# Editing a nanobody against a Bacteroidales collagenase-like protease

The target is a collagenase-like protease from a Bacteroidales bacterium, possibly just one domain of it. The binder is a nanobody (VHH) of 115 residues.

Target sequence: MFNRGFWDGYYLGRRLGEWSQRHSSSATKRKEFIGIATNYFSNLEVGEFVVQTGEINIGDEIIIMGPTTGVLETCITEIHNNHGKAEKAVKGEVFAVRVPDKIRRNDKLYKLVLNT

Starting nanobody: EVQLVESGGGLVQAGESLRLSCAASGSISSIKDMGWYRQPPGKQREGVAAIIVFGFINYAESVKGRFAISKANAKNTVYLQMNSLRPEDTAVYYCKVDENFRSYWGQGTQVTVSS

Co-folded model of the target and the binder:
């Protein structure tokens, strides 16, 4: 019953702050800061962000962090901008993606990158 | 503060159509995020259709091909066109609009479909 109440569906991510187990393998990942949250659209659980540095691509694993939000992790399966679906978002662009839980204004967006 | 008023509900026969409206007023510049929900008798409220900026649109599987969501930005109004209505579509229909990280709900409009 606890899937934000209204739509059949599975979370595409998880809330890391509420997850008591970390499953780390042999690879080490680091967070790369990308930008900040600028809006949240609760009807379909979509977050809006602005890219302040680097870029975001389909397939990237992302982390959203904020003092009230905590830590959310998900994988990007679609990117949307003012022109519809896109393959990526780069510095200066506003984009939207589905997120696993409510986010707040100025939550920080990171992507996970390998340190191999 | 945002106020929402649903209208267009009523009693209809199976196979007929209705068009619901949700008009937004108050502290809102434009509708960026809107959804229609329904609560059938004795059941929990469920999503029906939603439309969000950036091209996000979704429908519940049970209404795909029969219902269509749309909006008129100049009127701050969203619509739900409901075609080929069935008795199982009987419910109180609600709109929900997000503005500035807050959600607002309408009071609902009753739709009753008789067989």
């Amino acid at each position: 019953m606890f899937n934000r109440g209204f739509w059949d569906g599975y979370y595409l991510g998880r809330r890391l702050g509420e997850w008591s187990q970390r499953h780390s393998s042999s690879a080490t990942k680091r967070k790369e800061f990308i930008g900040i949250a600028t809006n949240y659209f609760s009807n379909l659980e979509v977050g809006e962000f602005v890219v302040q540095t680097g870029e975001i691509n389909i397939g990237d694993e992302i982390i959203i962090m904020g003092p009230t939000t905590g830590v959310l992790e998900t994988c990007i399966t679609e990117i949307h901008n003012n022109h519809g679906k896109a393959e990526k978002a780069v510095k200066g662009e506003v984009f939207a993606v589905r997120v696993p839980d409510k986010i707040r204004r100025n939550d920080k967006l990171y992507k996970l990158v390998l340190n191999t | 503060e945002v106020q929402l008023v649903e209208s267009g509900g009523g009693l209809v026969q199976a196979g007929e159509s209705l068009r619901l409206s949700c008009a937004a007023s108050g502290s809102i510049s434009s509708i960026k995020d809107m959804g229609w929900y329904r609560q059938p008798p004795g059941k929990q409220r469920e999503g029906v259709a939603a439309i969000i900026v950036f091209g996000f649109i979704n429908y519940a599987e049970s209404v795909k091909g029969r219902f269509a969501i749309s909006k008129a930005n100049a009127k701050n109004t969203v619509y739900l066109q409901m075609n080929s209505l069935r008795p199982e579509d009987t419910a109180v229909y609600y709109c929900k609009v997000d503005e500035n990280f807050r959600s607002y709900w309408g009071q609902g409009t009753q739709v009753t479909v008789s067989s």

The site combines strands and loops. The target's loop residues S42 and N43 offer hydrogen bonds, beside a greasy patch of F41, L44, V46 and A96, with charged residues such as R98, K102 and R105 around the edges. Numbering is sequential along each chain rather than by an antibody scheme.

All structures and outcomes here are computed, and none has been confirmed by experiment.

## Mutant 1: F54Y, K96Y, F101K

In the binder's CDR2, F54 rests against target F41, E48, N81, N82 and A96. In CDR3, K96 hydrogen-bonds to target S42 and N43, while F101 lies along target T38–Y40, R104 and R105.

This mutant's predicted affinity is far lower than the starting design's. Y54 adds a hydrogen bond to target E48, but Y96 loses the lysine's bonds, K101 finds no stable partner, and the binder shifts. Those losses probably outweigh the gain.

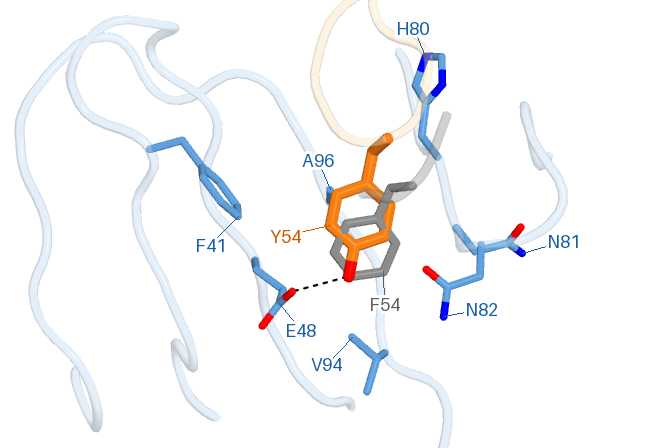
F54Y near target F41, E48 and H80, with the old side chain gray, the new one orange and target residues blue. In every panel, a dashed line is a polar contact in that particular model; the text counts only contacts that most of the models share.

## Mutant 2: D33W, F56L, S103T

D33 in CDR1 hydrogen-bonds to target S42 and N43. F56 in CDR2 covers target V46, H80, A96 and R98, and S103 in CDR3 bonds to target S42.

With these edits, the binder likely ranks far below the starting design. No reliable complex emerges, so there are no new contacts to read. Tryptophan cannot accept hydrogen bonds as aspartate does, making D33W one suspect.

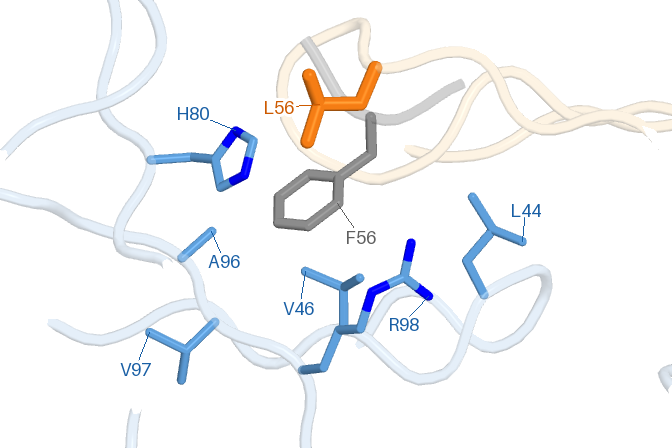
F56L near target V46, H80 and R98, with the mutant laid onto the earlier pose.

## Mutant 3: D33Q, G35L, K96H

Binder D33 and K96 both bond to the target's S42–N43 loop, and G35 in CDR1 just brushes target N43.

The prediction places this mutant far below the starting design. Its placement is uncertain. Changing both polar partners while adding bulk nearby may leave the loop nowhere to sit.

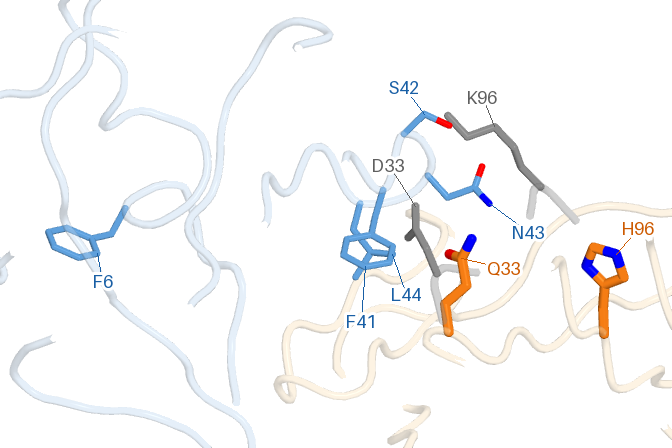
D33Q and K96H around target S42 and N43.

## Mutant 4: V53T, D98Q, S103N

V53 in CDR2 touches target F41. D98 and S103 in CDR3 each hydrogen-bond to target S42.

Computed affinity is far lower than for the starting design, with no dependable binding position. The longer amides may miss the serine, and threonine is a more polar neighbour for the phenyl ring.

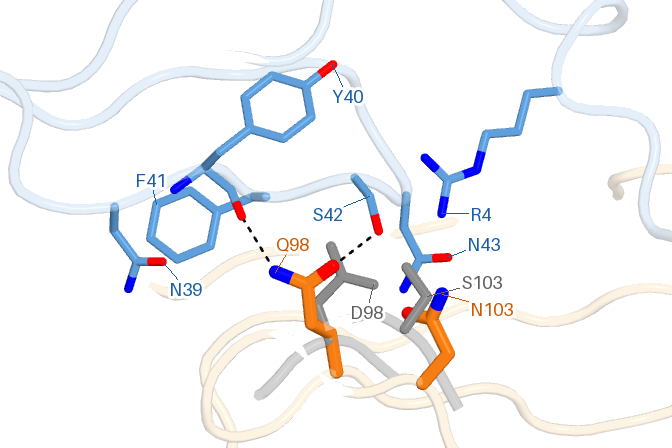
D98Q and S103N near target F41, S42 and N43.

## Mutant 5: K32D, I52V, F56W

K32 in CDR1 grazes target N39 and F41. I52 in CDR2 sits on target F41, L44 and V46, and F56 covers target V46, H80, A96 and R98.

With these edits, the binder likely ranks above the starting design, and all three carry forward. W56 keeps the phenylalanine's contacts and adds target L44, E78 and V97. V52 retains the isoleucine's partners, D32 stays peripheral, and framework residues R45 and G47 release target F6. The broader indole ring plausibly fills the surface better, though its contribution is not isolated.

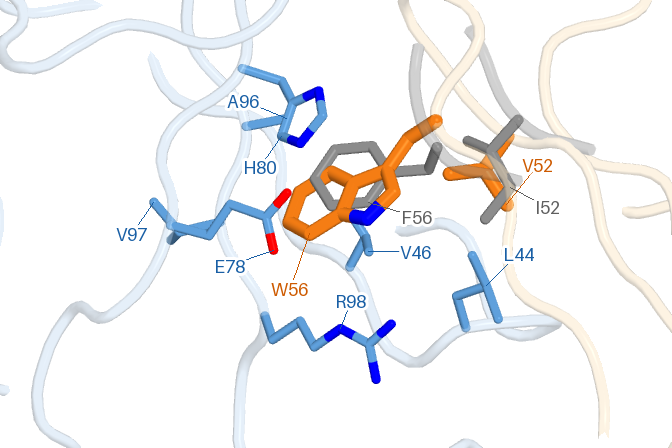
F56W and I52V near target L44, V46, E78, H80 and R98.

## Mutant 6: K96Q, D98R, N100K

All three sit in CDR3. K96 bonds to target S42 and N43, D98 to target S42, and N100 to target R105.

Modelling puts this mutant far below the best design so far and cannot settle on a complex. Arginine replaces a short acceptor with a long donor, and the new lysine could be repelled by target R105.

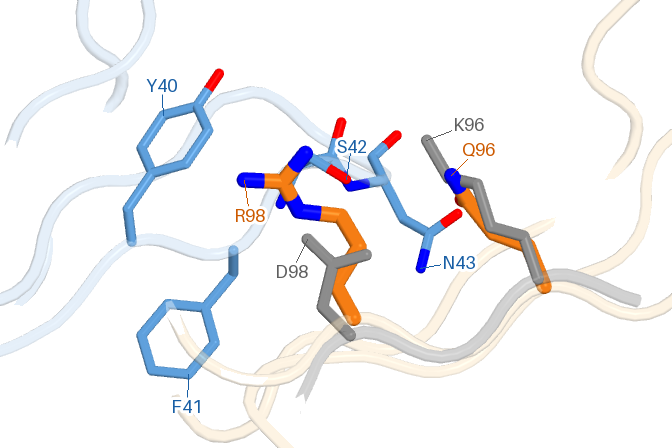
D98R and K96Q near target S42 and N43, with the mutant laid onto the earlier pose.

## Mutant 7: M34A

M34 in CDR1 makes only glancing contact with target N43.

Predicted affinity is higher than for the best design so far, so M34A is kept. Alanine is just as marginal a contact, while binder F54 picks up target E48 and a backbone hydrogen bond to target H80. Any benefit is probably indirect, perhaps through how the loops settle.

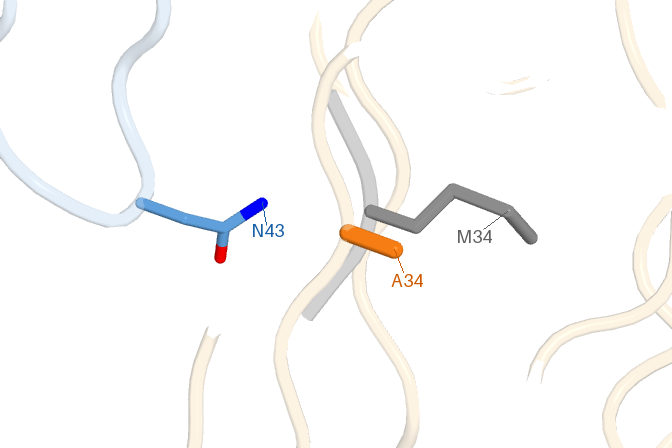
M34A beside target N43.

## Mutant 8: W56R, N58K, F101Y

W56 spans the target surface from V46 to H80 and R98. Nearby in CDR2, N58 touches target L44. F101 lies along target T38–Y40, R104 and R105, with a backbone bond to target K102.

With these edits, the binder likely falls far below the best design so far. R56 bonds to target H80 and N81 but abandons most of the tryptophan's footprint. K58 touches target F6 and L44, and Y101 keeps only target K102 and R104. Losing the indole and adding positive charge near target R98 are both plausible costs.

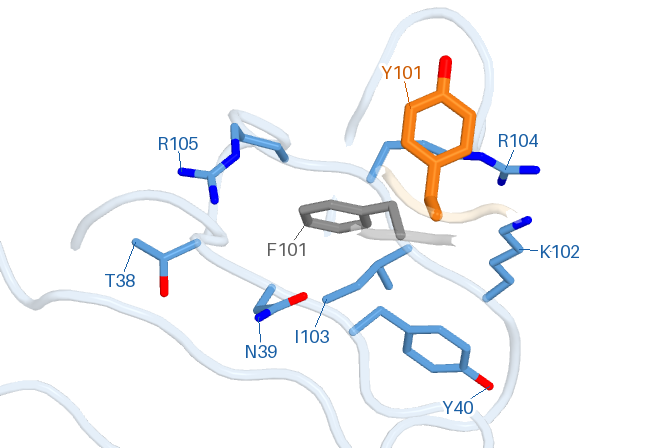
F101Y near target Y40, K102, R104 and R105.

## Mutant 9: G55D, N58E, F101Y

G55 in CDR2 skims target H80, and N58 touches target L44. F101 again starts against the target's T38–Y40 strand and K102–R105 loop.

The prediction places this mutant above the best design so far, and all three edits carry forward. E58 keeps target L44 and forms a salt bridge with target R98, despite the nearby negative charge of target E78. Y101 rests on target K102 and bonds to the backbone of target R105, while D55 has no lasting contact. The salt bridge is an attractive explanation. F101Y also appears in mutant 8, so it cannot decide the outcome alone.

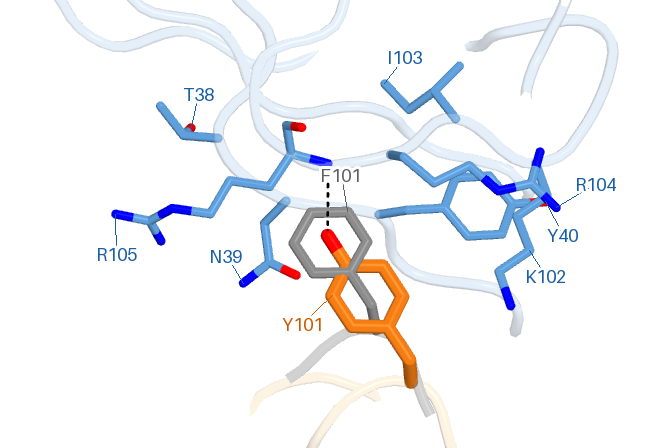
F101Y beside target T38–Y40 and K102–R105.

## Mutant 10: A34G, V52D, Y101L

A34 brushes target N43, V52 sits on target F41, L44 and V46, and Y101 engages target K102 and R105.

Expected affinity is far lower than for the best design so far. D52 loses target V46 and sets a charge against greasy side chains, which is probably costly. L101 touches target N39, Y40 and R105 without the tyrosine's hydrogen bond, and G34 remains marginal.

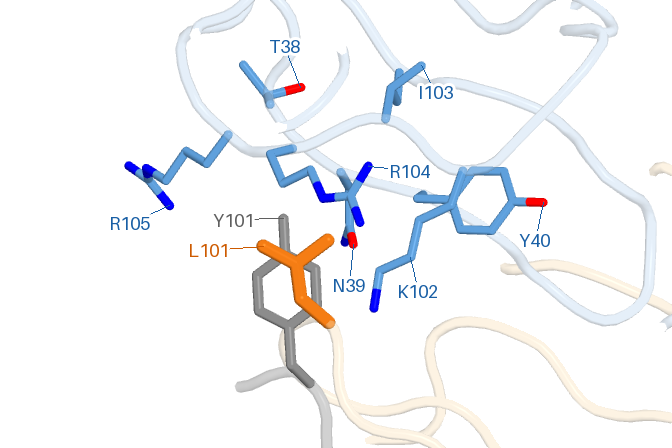
Y101L near target N39, Y40, K102 and R105.

## Mutant 11: V53I

Binder V53 leans on target F41.

With V53I, the binder likely ranks alongside the best design so far, and valine stays. Isoleucine touches the same ring, so its extra carbon apparently finds nothing more to grip.

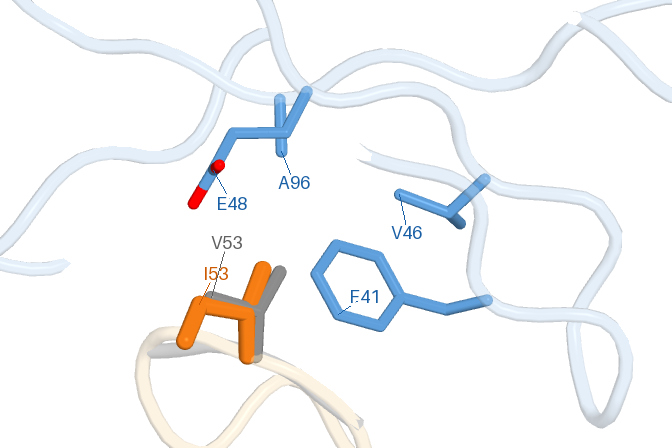
V53I near target F41 and V46.

## Mutant 12: D33I, F54L, D98H

D33 bonds to target S42 and N43, and D98 to target S42. F54 now nestles among target H80–N82 and V94–A96.

The calculation places this mutant far below the best design so far, without a trustworthy complex. Removing both carboxylates from the target's polar loop could be enough, though losing the aromatic ring may also matter.

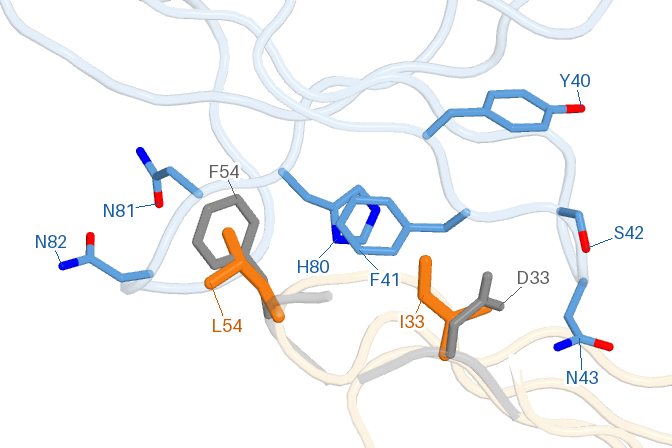
F54L and D33I near target S42, N43 and H80–N82, with the mutant laid onto the earlier pose.

## Mutant 13: D32Y, V52F, W56F

D32 grazes target F41, V52 sits on target F41, L44 and V46, and W56 covers the adjoining surface out to target E78 and R98.

Predicted affinity is far lower than for the best design so far, and the docking is unresolved. The starting design accommodates F56, so suspicion falls more on the new rings, especially F52, which may overfill a space suited to valine or isoleucine.

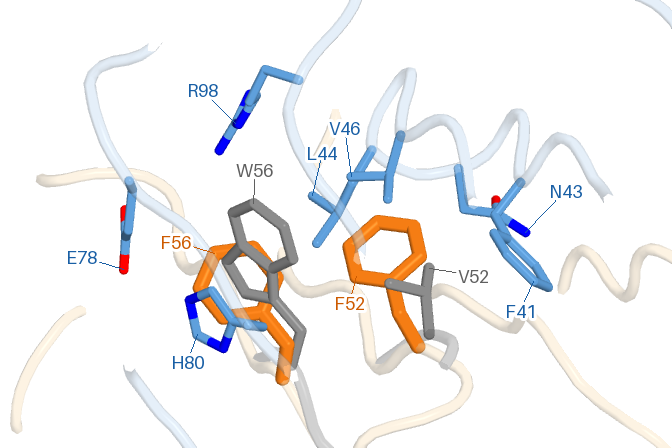
W56F and V52F near target F41, L44, V46 and R98, with the mutant laid onto the earlier pose.

## Mutant 14: A34M

This edit restores the original methionine where A34 brushes target N43.

With A34M, the binder likely ranks level with the best design so far, and alanine stays. Methionine again makes little contact, although binder D98 and Y101 gain some. The advantage of alanine in mutant 7 thus seems to depend on the surrounding sequence.

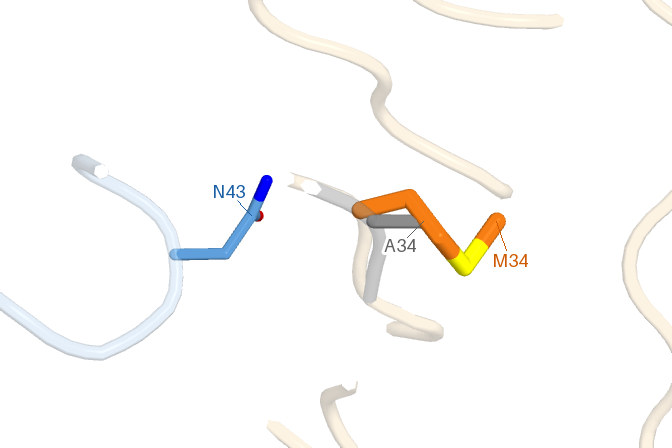
A34M beside target N43.

## Mutant 15: E58V

Binder E58 touches target L44 and pairs with target R98, close to target E78.

Modelling places E58V far below the best design so far. Valine keeps the leucine contact but loses the salt bridge. As a lone edit, it suggests that the attraction to target R98 is worth more than any repulsion from target E78.

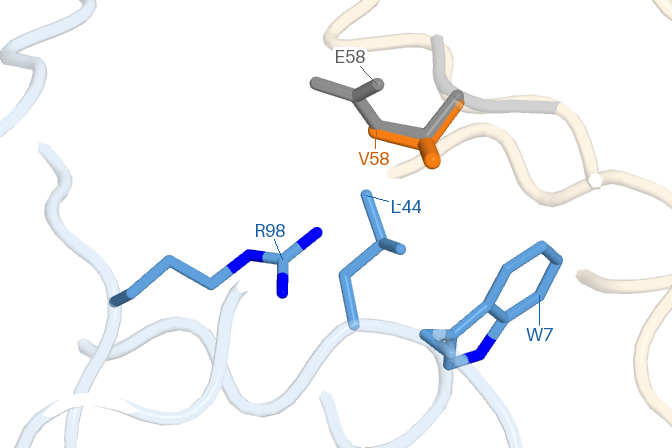
E58V near target L44 and R98, with the old binder laid onto the new pose.

## Mutant 16: G35H, A50G, Y101Q

G35 skims target N43, A50 in CDR2 touches target N43 and L44, and Y101 engages target K102 and R105.

Computed affinity is far lower than for the best design so far. H35 presses against target F2, N43 and L44, G50 makes little contact, and Q101 has no consistent partner. The binder moves, and its D33 loses hydrogen bonds to the target backbone. Histidine may be crowding the loop out of position.

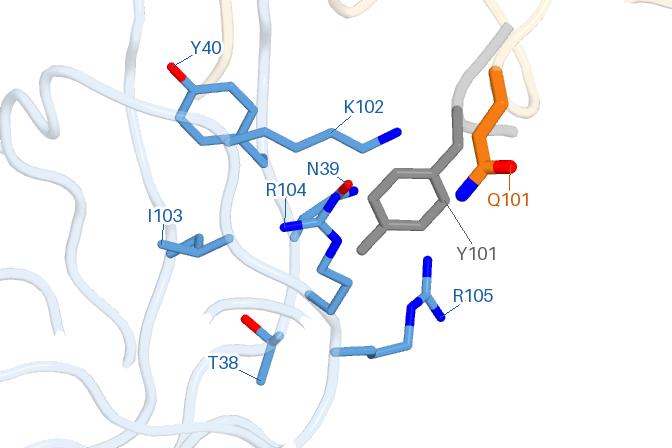
Y101Q near target Y40, K102 and R105.

## Mutant 17: D33E

D33 touches target F41 and hydrogen-bonds to the backbone of target S42 and N43, as well as the N43 side chain.

With D33E, the binder likely ranks far below the best design so far. Glutamate keeps most of these interactions, but the backbones of binder residues 33 and 96 stop bonding to target N43, and W56 loses target E78. These modest changes do not fully explain the drop. The extra carbon may strain a closely spaced network.

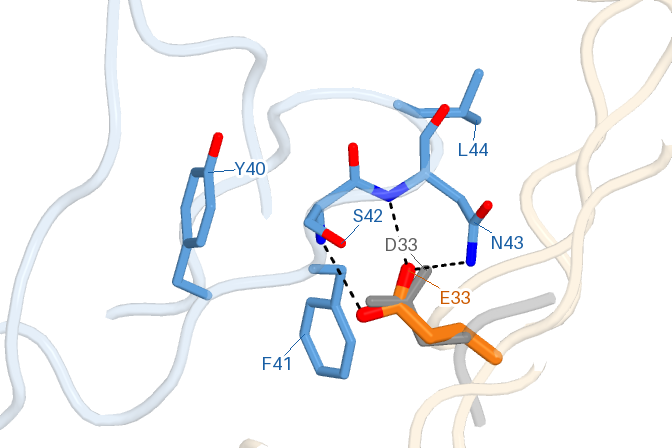
D33E near target F41, S42 and N43.

## Mutant 18: S103P

By now, binder S103 only grazes target S42.

The prediction puts S103P level with the best design so far, and serine stays. Proline makes no persistent contact. Binder D98 gains a bond to target N43 as K96 loses one, so this position appears to contribute little directly.

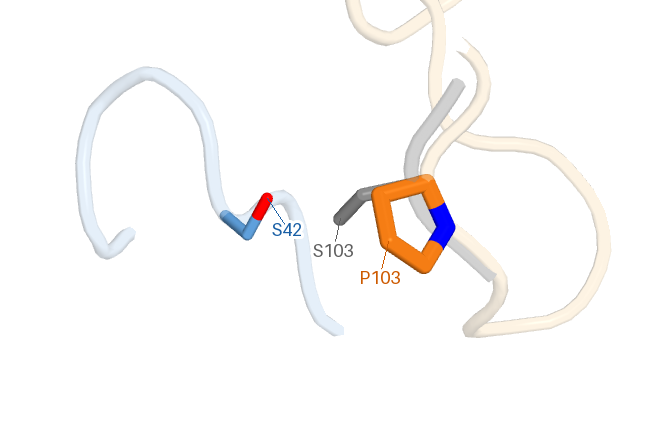
S103P near target S42.

## Mutant 19: A50Y, F54V, Y101E

A50 touches target N43 and L44, F54 sits among target H80–N82 and V94–A96, and Y101 engages target K102 and R105.

Predicted affinity is far lower than for the best design so far. Y50 keeps the alanine's partners and E101 forms a salt bridge with target K102, but V54 hardly reaches the target and binder K96 loses its bond to target S42. The new charge pair probably cannot repay those losses.

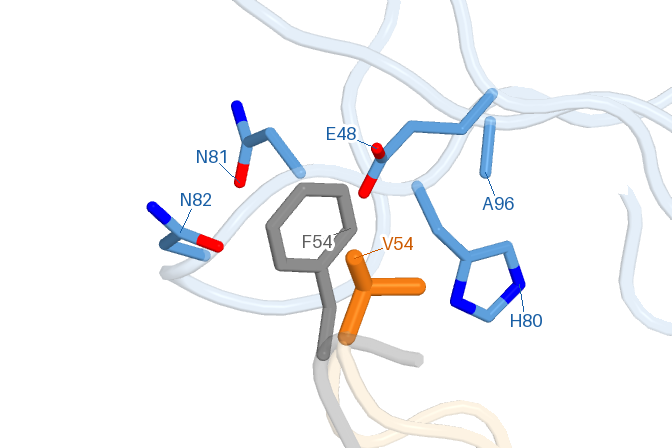
F54V near target H80, N81, N82 and A96, with the old binder laid onto the new pose.

## The final design

The overall best is mutant 9, carrying K32D, M34A, I52V, G55D, F56W, N58E and F101Y. It is predicted to bind far better than the starting design, with a confidently modelled interface.

Final sequence: EVQLVESGGGLVQAGESLRLSCAASGSISSIDDAGWYRQPPGKQREGVAAIVVFDWIEYAESVKGRFAISKANAKNTVYLQMNSLRPEDTAVYYCKVDENYRSYWGQGTQVTVSS

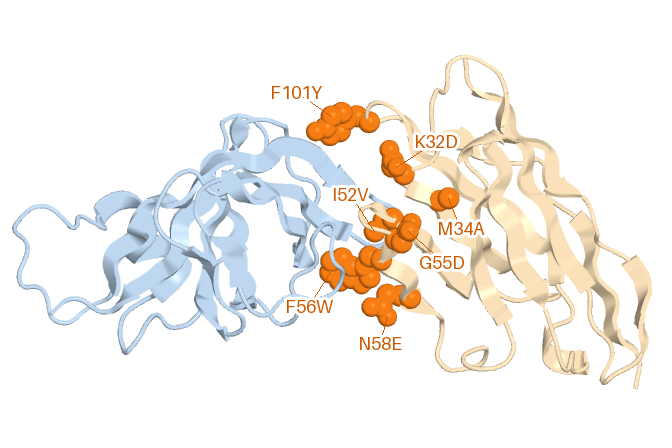
The final complex, with the target pale blue, the binder pale orange and side chains that differ from the start as orange spheres.

## What this target wants

The predictions favor precise polar partners for the target's S42–N43 loop: binder D33, K96 and D98, joined by framework Y37. Even glutamate fares poorly at 33. Small residues at binder positions 35 and 50 probably leave the loop room.

Against target F41, L44 and V46, they favor modest aliphatic side chains at binder 52 and 53. Broad rings suit the neighbouring surface, with F54 by target H80–N82 and W56 reaching from target V46 to R98. Glutamate at binder 58 pairs with that arginine, and an aromatic at 101 suits the target's K102–R105 loop. Binder positions 34 and 103 look more forgiving.

The changes to avoid are lengthening D33, removing the E58 salt bridge, putting charge or bulk at 52, and giving up the rings at 54, 56 or 101. Only the first two rest on single edits, and the others are inferred from combinations.